# Minibinder variants against a tail fiber assembly protein

The minibinder covered a mostly helical patch of the tail fiber assembly protein, where alanine, proline and leucine side chains lay among acidic residues and continued into a short loop. Nothing here was measured: every structure and every effect on binding is a prediction.

Target sequence: MKDEAAEKAAQLRQAEETKSRLLQMASEKIAPLQDAVDLGLATDDEKAQLDEWKKYRVLVNRVDTLNPDWPEKPS

Starting binder, 84 residues: SNESPAERFRRRRRELQVEKAGDIKDILKEAVKRAEGYGRLNLEDIAYLRNEVVNALARGEGRAAIDELAYRVIRERLERAANQ

Structure prediction before any mutation:
């Protein structure tokens, strides 16, 4: 039987792992989009995608892992 | 400590993209310029090129070898497009 402190610690670790994975995913989406922009090869849609992923990354970074509320991924 | 070889490689790739961000940008820019790729590469081509460069960095390849790899990758993709 687990007490409340042990259960909360497990939930915190899970939320921290989720946050790390989402930040990693966002960075992977952003890198080639940023490259395309830097090279002058990005379409308007790609520039908009870049902005949406950057906003998403900011929101994920701000998530409180003690009370997580994950933002919706860009479409 | 219990990291698999594949997990270690993925971690190394992530670290290098932060540590070598400027070098990666320079490698891509110079390779595209050298290969006359401006206006001829799409997002998929750029993503593939970046992936190959980051992999080479993670393998420990030197800058000159990576510059040549990036050039060849671009030329190969442009040549395939021209043959279709």
């Amino acid at each position: 039987m687990k007490d409340e402190a042990a259960e909360k610690a497990a939930q915190l670790r899970q939320a921290e792992e989720t946050k790390s994975r989402l930040l990693q995913m966002a960075s992977e989406k952003i890198a080639p989009l940023q490259d395309a922009v830097d090279l002058g090869l990005a379409t308007d849609d790609e520039k908009a995608q870049l902005d949406e992923w950057k906003k998403y990354r900011v929101l994920v970074n701000r998530v409180d892992t003690l009370n997580p509320d994950w933002p919706e991924k860009p479409s | 400590s219990n990291e698999s070889p594949a997990e270690r490689f993925r971690r190394r790739r992530r670290e290098l993209q932060v540590e070598k961000a400027g070098d990666i940008k320079d490698i891509l820019k110079e390779a595209v310029k050298r290969a006359e790729g401006y206006g001829r590469l799409n997002l998929e081509d750029i993503a593939y090129l970046r992936n190959e460069v980051v992999n080479a960095l993670a393998r420990g390849e030197g800058r000159a070898a990576i510059d040549e790899l990036a050039y060849r990758v671009i030329r190969e993709r442009l040549e395939r497009a021209a043959n279709q």

Binder helix 1 touched target Q24, D35, D38 and L39, while helix 2 lay across target A31, P32, L33, D35, A36, L39, L41 and E46. Each round mutated the working design, meaning the best binder so far, and was compared with it.

## Round 1: L41Y and I46M

Binder L41, in a loop, had no steady target contact, whereas I46 in helix 2 rested against target D35, A36, L39 and L41. With L41Y and I46M, the modelled interaction got weaker. The variant could not be placed reliably, leaving the cause unclear.

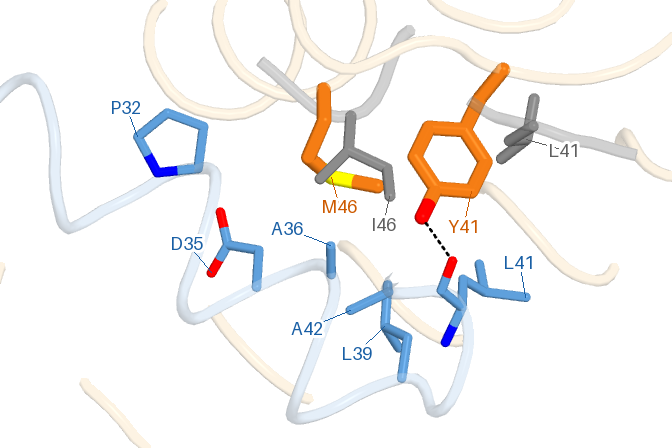
Binder I46M and L41Y near target D35, A36, L39 and L41, with old side chains gray, new ones orange and target residues blue. Each close-up shows one of several predicted models, with close polar atoms joined by dashes; a bond that most other predictions lack is treated as absent in the text.

## Round 2: L41F and L43M

L41F changed the same loop residue, and L43M replaced a helix 2 leucine that touched target P32, L33 and E46. Predicted affinity fell. Binder F41 reached target L41, and M43 added target A36 to the old contacts, but binder I46 lost target L39. The new packing may have come at the expense of the existing fit.

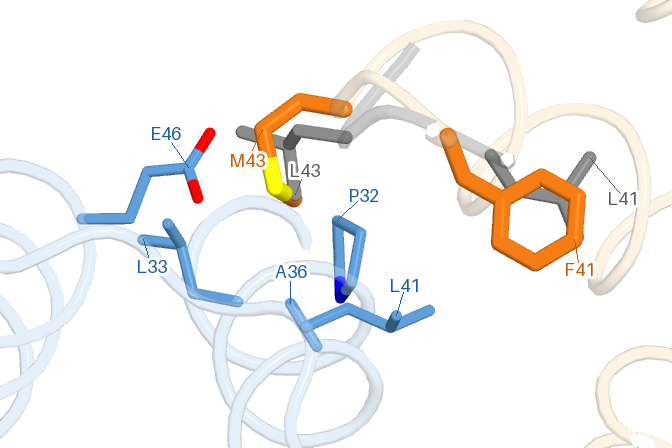
Binder L43M and L41F with target P32, L33, A36, L41 and E46.

## Round 3: R50P

R50P replaced a helix 2 arginine that lay against target A31 and D35 and formed a salt bridge with the latter. The mutation was predicted to destabilize the complex severely. No dependable pose emerged. Proline cannot pair with aspartate and tends to break helices, and both probably mattered.

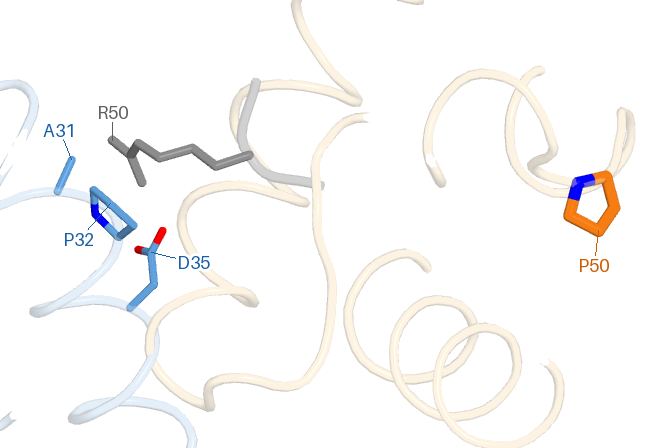
Binder R50P, laid onto the earlier design's pose, with target A31, P32 and D35.

## Round 4: G39I and A47F

G39I altered a loop glycine that grazed target L41, and A47F a helix 2 alanine touching target P32. The pair was expected to reduce affinity. Both larger residues merely kept the old contacts. Lost loop flexibility or crowding at target P32 could have been responsible.

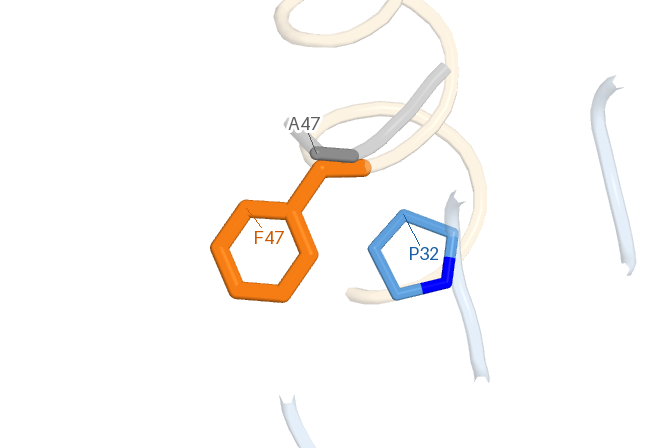
Binder A47F beside target P32.

## Round 5: I46V and A64R

I46V shortened the side chain contacting target D35, A36, L39 and L41, while A64R changed a helix 3 residue with no steady contact. Predicted affinity fell sharply, and the binding pose was uncertain. Valine may have underfilled the hydrophobic patch, although the added arginine could also have contributed.

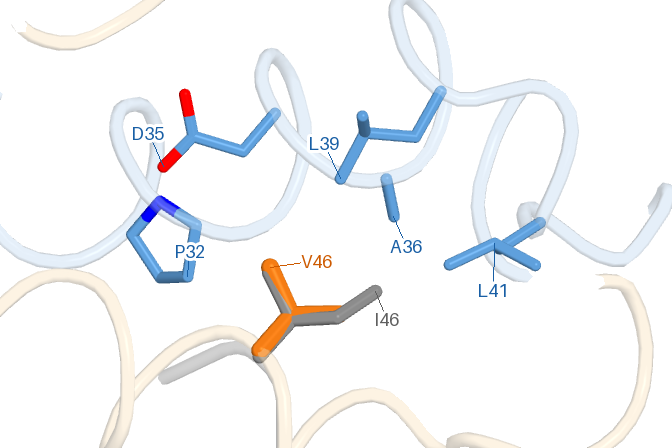
Binder I46V among target P32, D35, A36, L39 and L41.

## Round 6: R14K and L41F

Binder R14 in helix 1 touched target Q24, and binder L41 had no regular partner. R14K with L41F was predicted to be harmless but brought no gain, so the working design stayed unchanged. Binder K14 only brushed target Q24, F41 reached target L41, and binder R50 lost target A31. Small gains and losses may have cancelled.

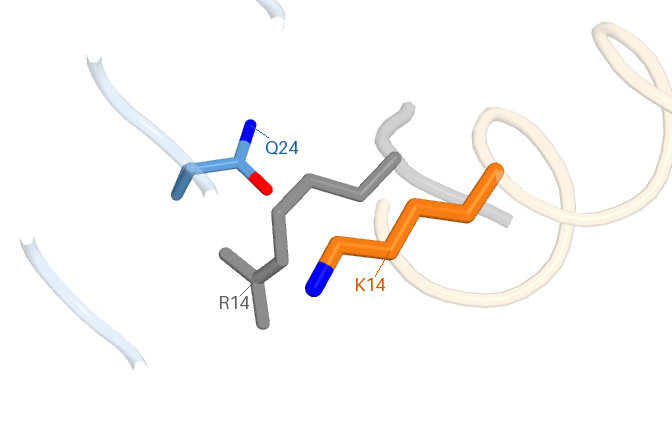
Binder R14K beside target Q24.

## Round 7: I46V and R50N

I46V again trimmed the residue facing target A36, L39 and L41, now with R50N replacing the salt-bridge partner of target D35. The modelled interaction got much weaker, and no trustworthy pose was found. Asparagine is short and neutral, so loss of the charge pair plausibly compounded poorer packing.

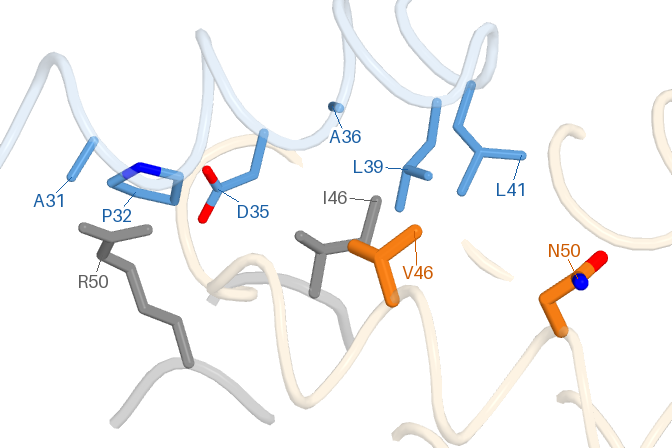
Binder I46V and R50N with target A31, D35, A36, L39 and L41.

## Round 8: K29R and R50M

K29R changed a helix 1 lysine resting on target L39, and R50M replaced the arginine paired with target D35. Together they were predicted to be very harmful. The binder's placement was unresolved. Methionine is long but uncharged, suggesting that length alone was insufficient, though its effect was not isolated.

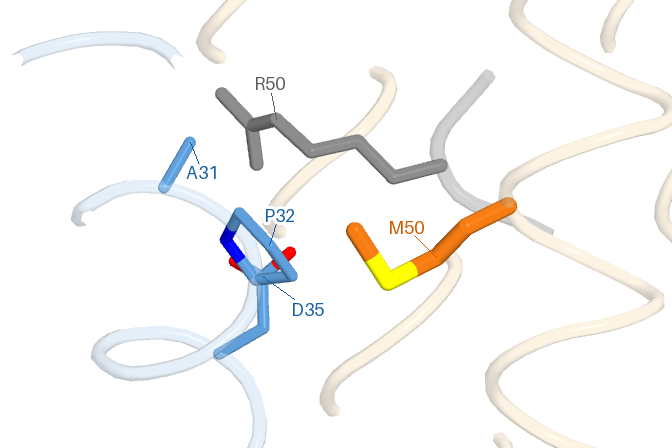
Binder R50M, laid onto the earlier design's pose, with target A31, P32 and D35.

## Round 9: L41M and R50E

L41M changed the loop leucine that lacked steady contacts, and R50E reversed the charge facing target D35. Predicted affinity fell steeply. Without a reliable pose, repulsion between the glutamate and target D35 was a likely but unconfirmed explanation.

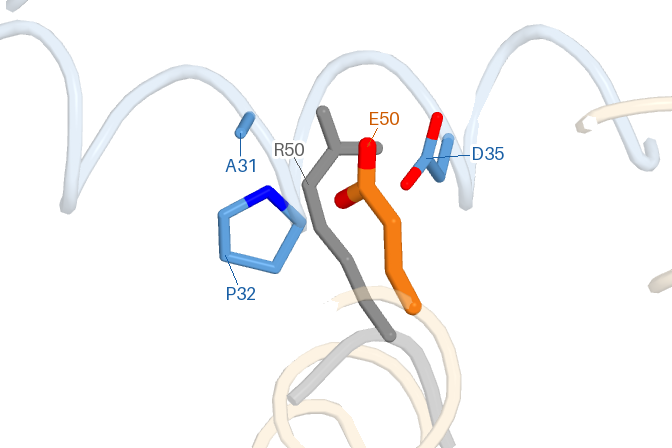
Binder R50E near target A31, P32 and D35.

## Round 10: L41P

L41P alone replaced that same loop leucine, which had no lasting hold on the target. Predicted affinity rose, and the variant became the working design. Binder P41 and its neighbor R40 both now lay against target L41. Proline restricts the backbone and may have held the loop in a shape suited to this surface.

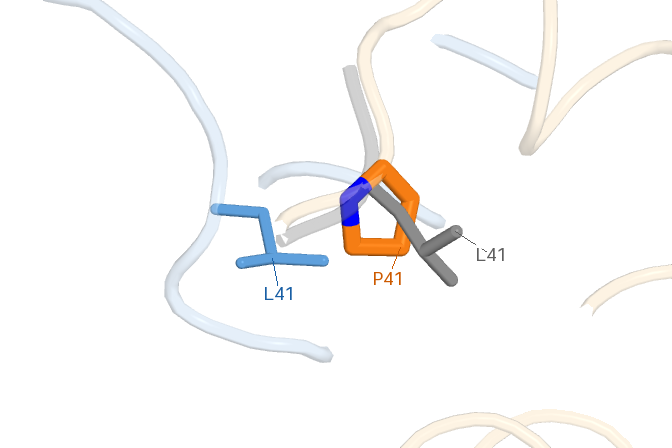
Binder L41P beside target L41.

## Round 11: P41V and R50K

P41V replaced the proline touching target L41, and R50K the arginine contacting target A31 and D35. The combination was expected to reduce affinity greatly. Binder V41 still touched target L41, and K50 kept the salt bridge but lost target A31. Binder L28 moved from target D35 to L39, binder I46 lost target D35, and binder R40 lost target L41. A salt bridge alone apparently could not preserve the fit, though either mutation might have disturbed it.

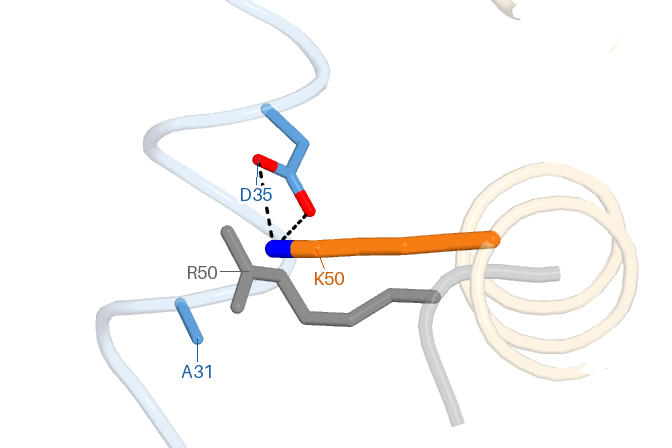
Binder R50K with target A31 and D35.

## Round 12: E36K and I46L

E36K reversed a helix 1 charge with no steady target contact, and I46L reshaped the side chain against target D35, A36, L39 and L41. The modelled interaction got stronger, and both were carried forward. Binder K36 found no steady partner and L46 retained only target A36 and L41, so these contacts did not explain the gain. Longer-range attraction to the acidic patch was one possibility.

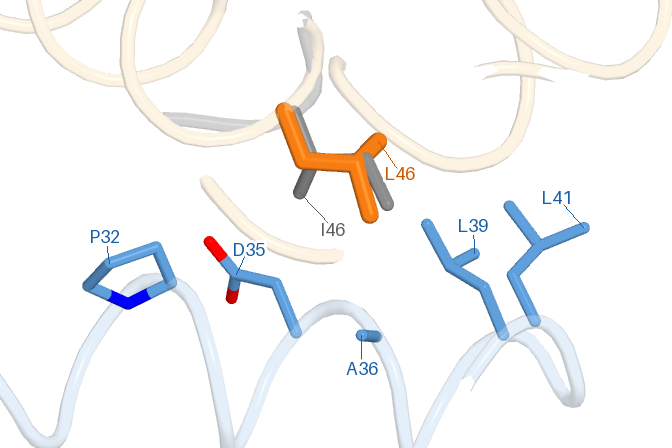
Binder I46L among target P32, D35, A36, L39 and L41.

## Round 13: R14Q and R50D

R14Q changed the arginine touching target Q24, and R50D the one that contacted target A31 and paired with D35. They were predicted to destabilize the complex greatly. Binder Q14 hydrogen-bonded to target Q24, but D50 placed a negative charge near target D35, probably the main cost. Binder L46 traded target L41 for D35, and binder R40 lost a hydrogen bond to the backbone of target G40.

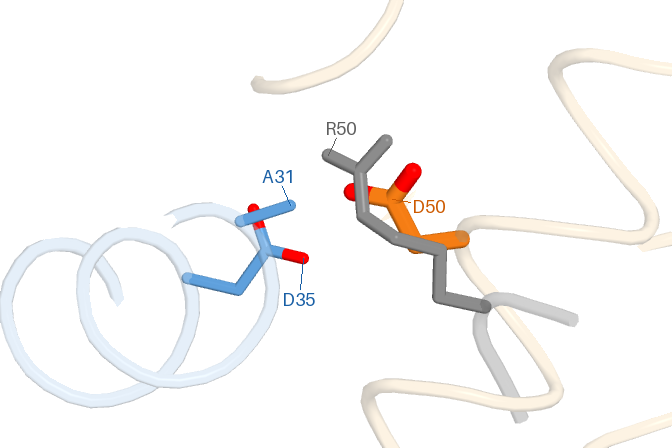
Binder R50D with target A31 and D35.

## Round 14: L46I and Y48A

L46I restored isoleucine where leucine touched target A36 and L41, and Y48A removed a helix 2 ring without steady target contact. The pair was expected to enhance affinity and entered the working design. Binder I46 regained target D35 and L39, binder V32 recovered its contact with target L39, and A48 stayed out of the interface. Fuller packing may have helped, but an indirect effect of Y48A could not be excluded.

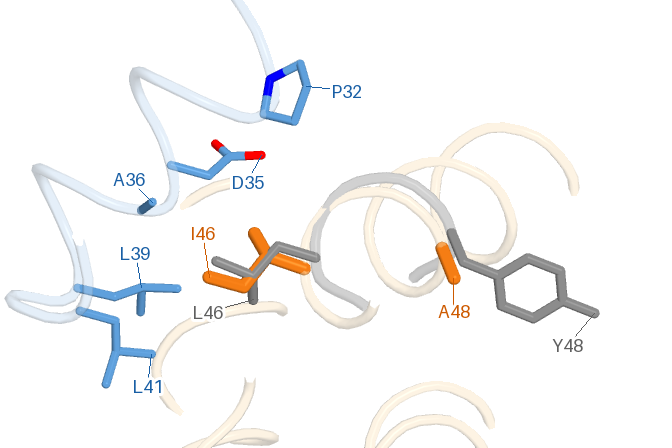
Binder L46I and Y48A with target P32, D35, A36, L39 and L41.

## Round 15: Q17Y

Q17Y put an aromatic ring at a helix 1 position that had no steady target contact. It was predicted to be very harmful. Binder Y17 reached target A31, while binder V32 lost target L39. The bulky ring may have shifted helix 1 out of its favorable position.

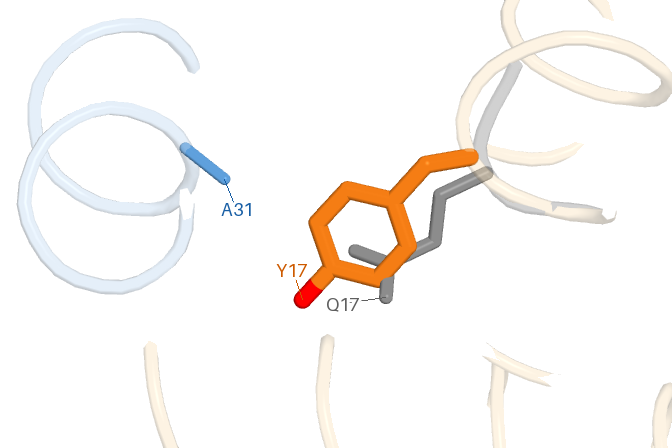
Binder Q17Y beside target A31.

## Round 16: A47L and R50Y

A47L enlarged the residue on target P32, and R50Y replaced the arginine at target A31 and D35. The modelled interaction got far weaker, with no credible pose. Tyrosine cannot supply the positive charge, and two bulky substitutions may also have crowded the target helix.

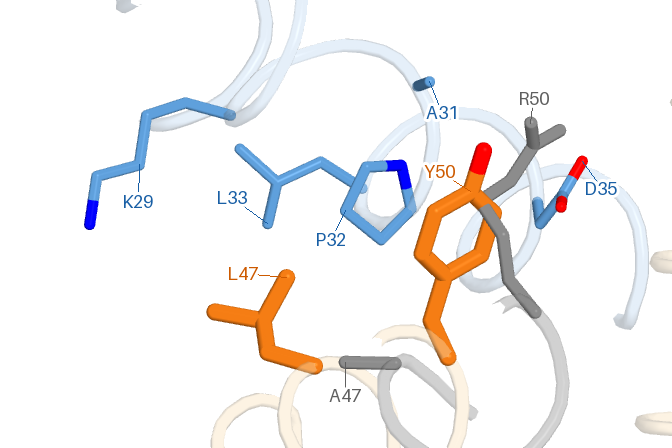
Binder R50Y and A47L with target K29, A31, P32, L33 and D35.

## What the target wants from a binder

The best design came from round 14 and differed from the start by E36K, L41P and Y48A. Its predicted affinity was far higher, and its interface was modelled with confidence.

Final sequence: SNESPAERFRRRRRELQVEKAGDIKDILKEAVKRAKGYGRPNLEDIAALRNEVVNALARGEGRAAIDELAYRVIRERLERAANQ

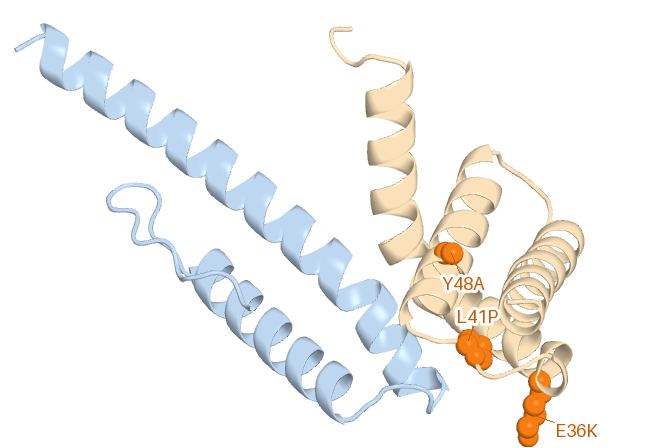
The final complex, with the target pale blue, the binder pale orange and side chains that differ from the start as orange spheres.

The predictions favored arginine at binder position 50, pairing with target D35 and resting on A31. Every variant lacking it fared far worse, even with lysine, although most carried a second mutation. They also favored isoleucine or leucine at binder position 46, against target A36 and L41, and proline at binder position 41, beside an R40 that hydrogen-bonded to the target backbone.

Around these, binder L43 and A47 covered target P32, while binder R14, K25, L28, K29 and V32 supplied the helix 1 contacts. Binder K36 and A48 accompanied gains but were never tested alone.

The predictions argued against acidic or neutral residues at binder position 50 and tyrosine at 17. Less certainly, because these came in paired mutations, they disfavored valine or methionine at 46 and bulky side chains at 47. Added contact alone did not reliably raise predicted affinity.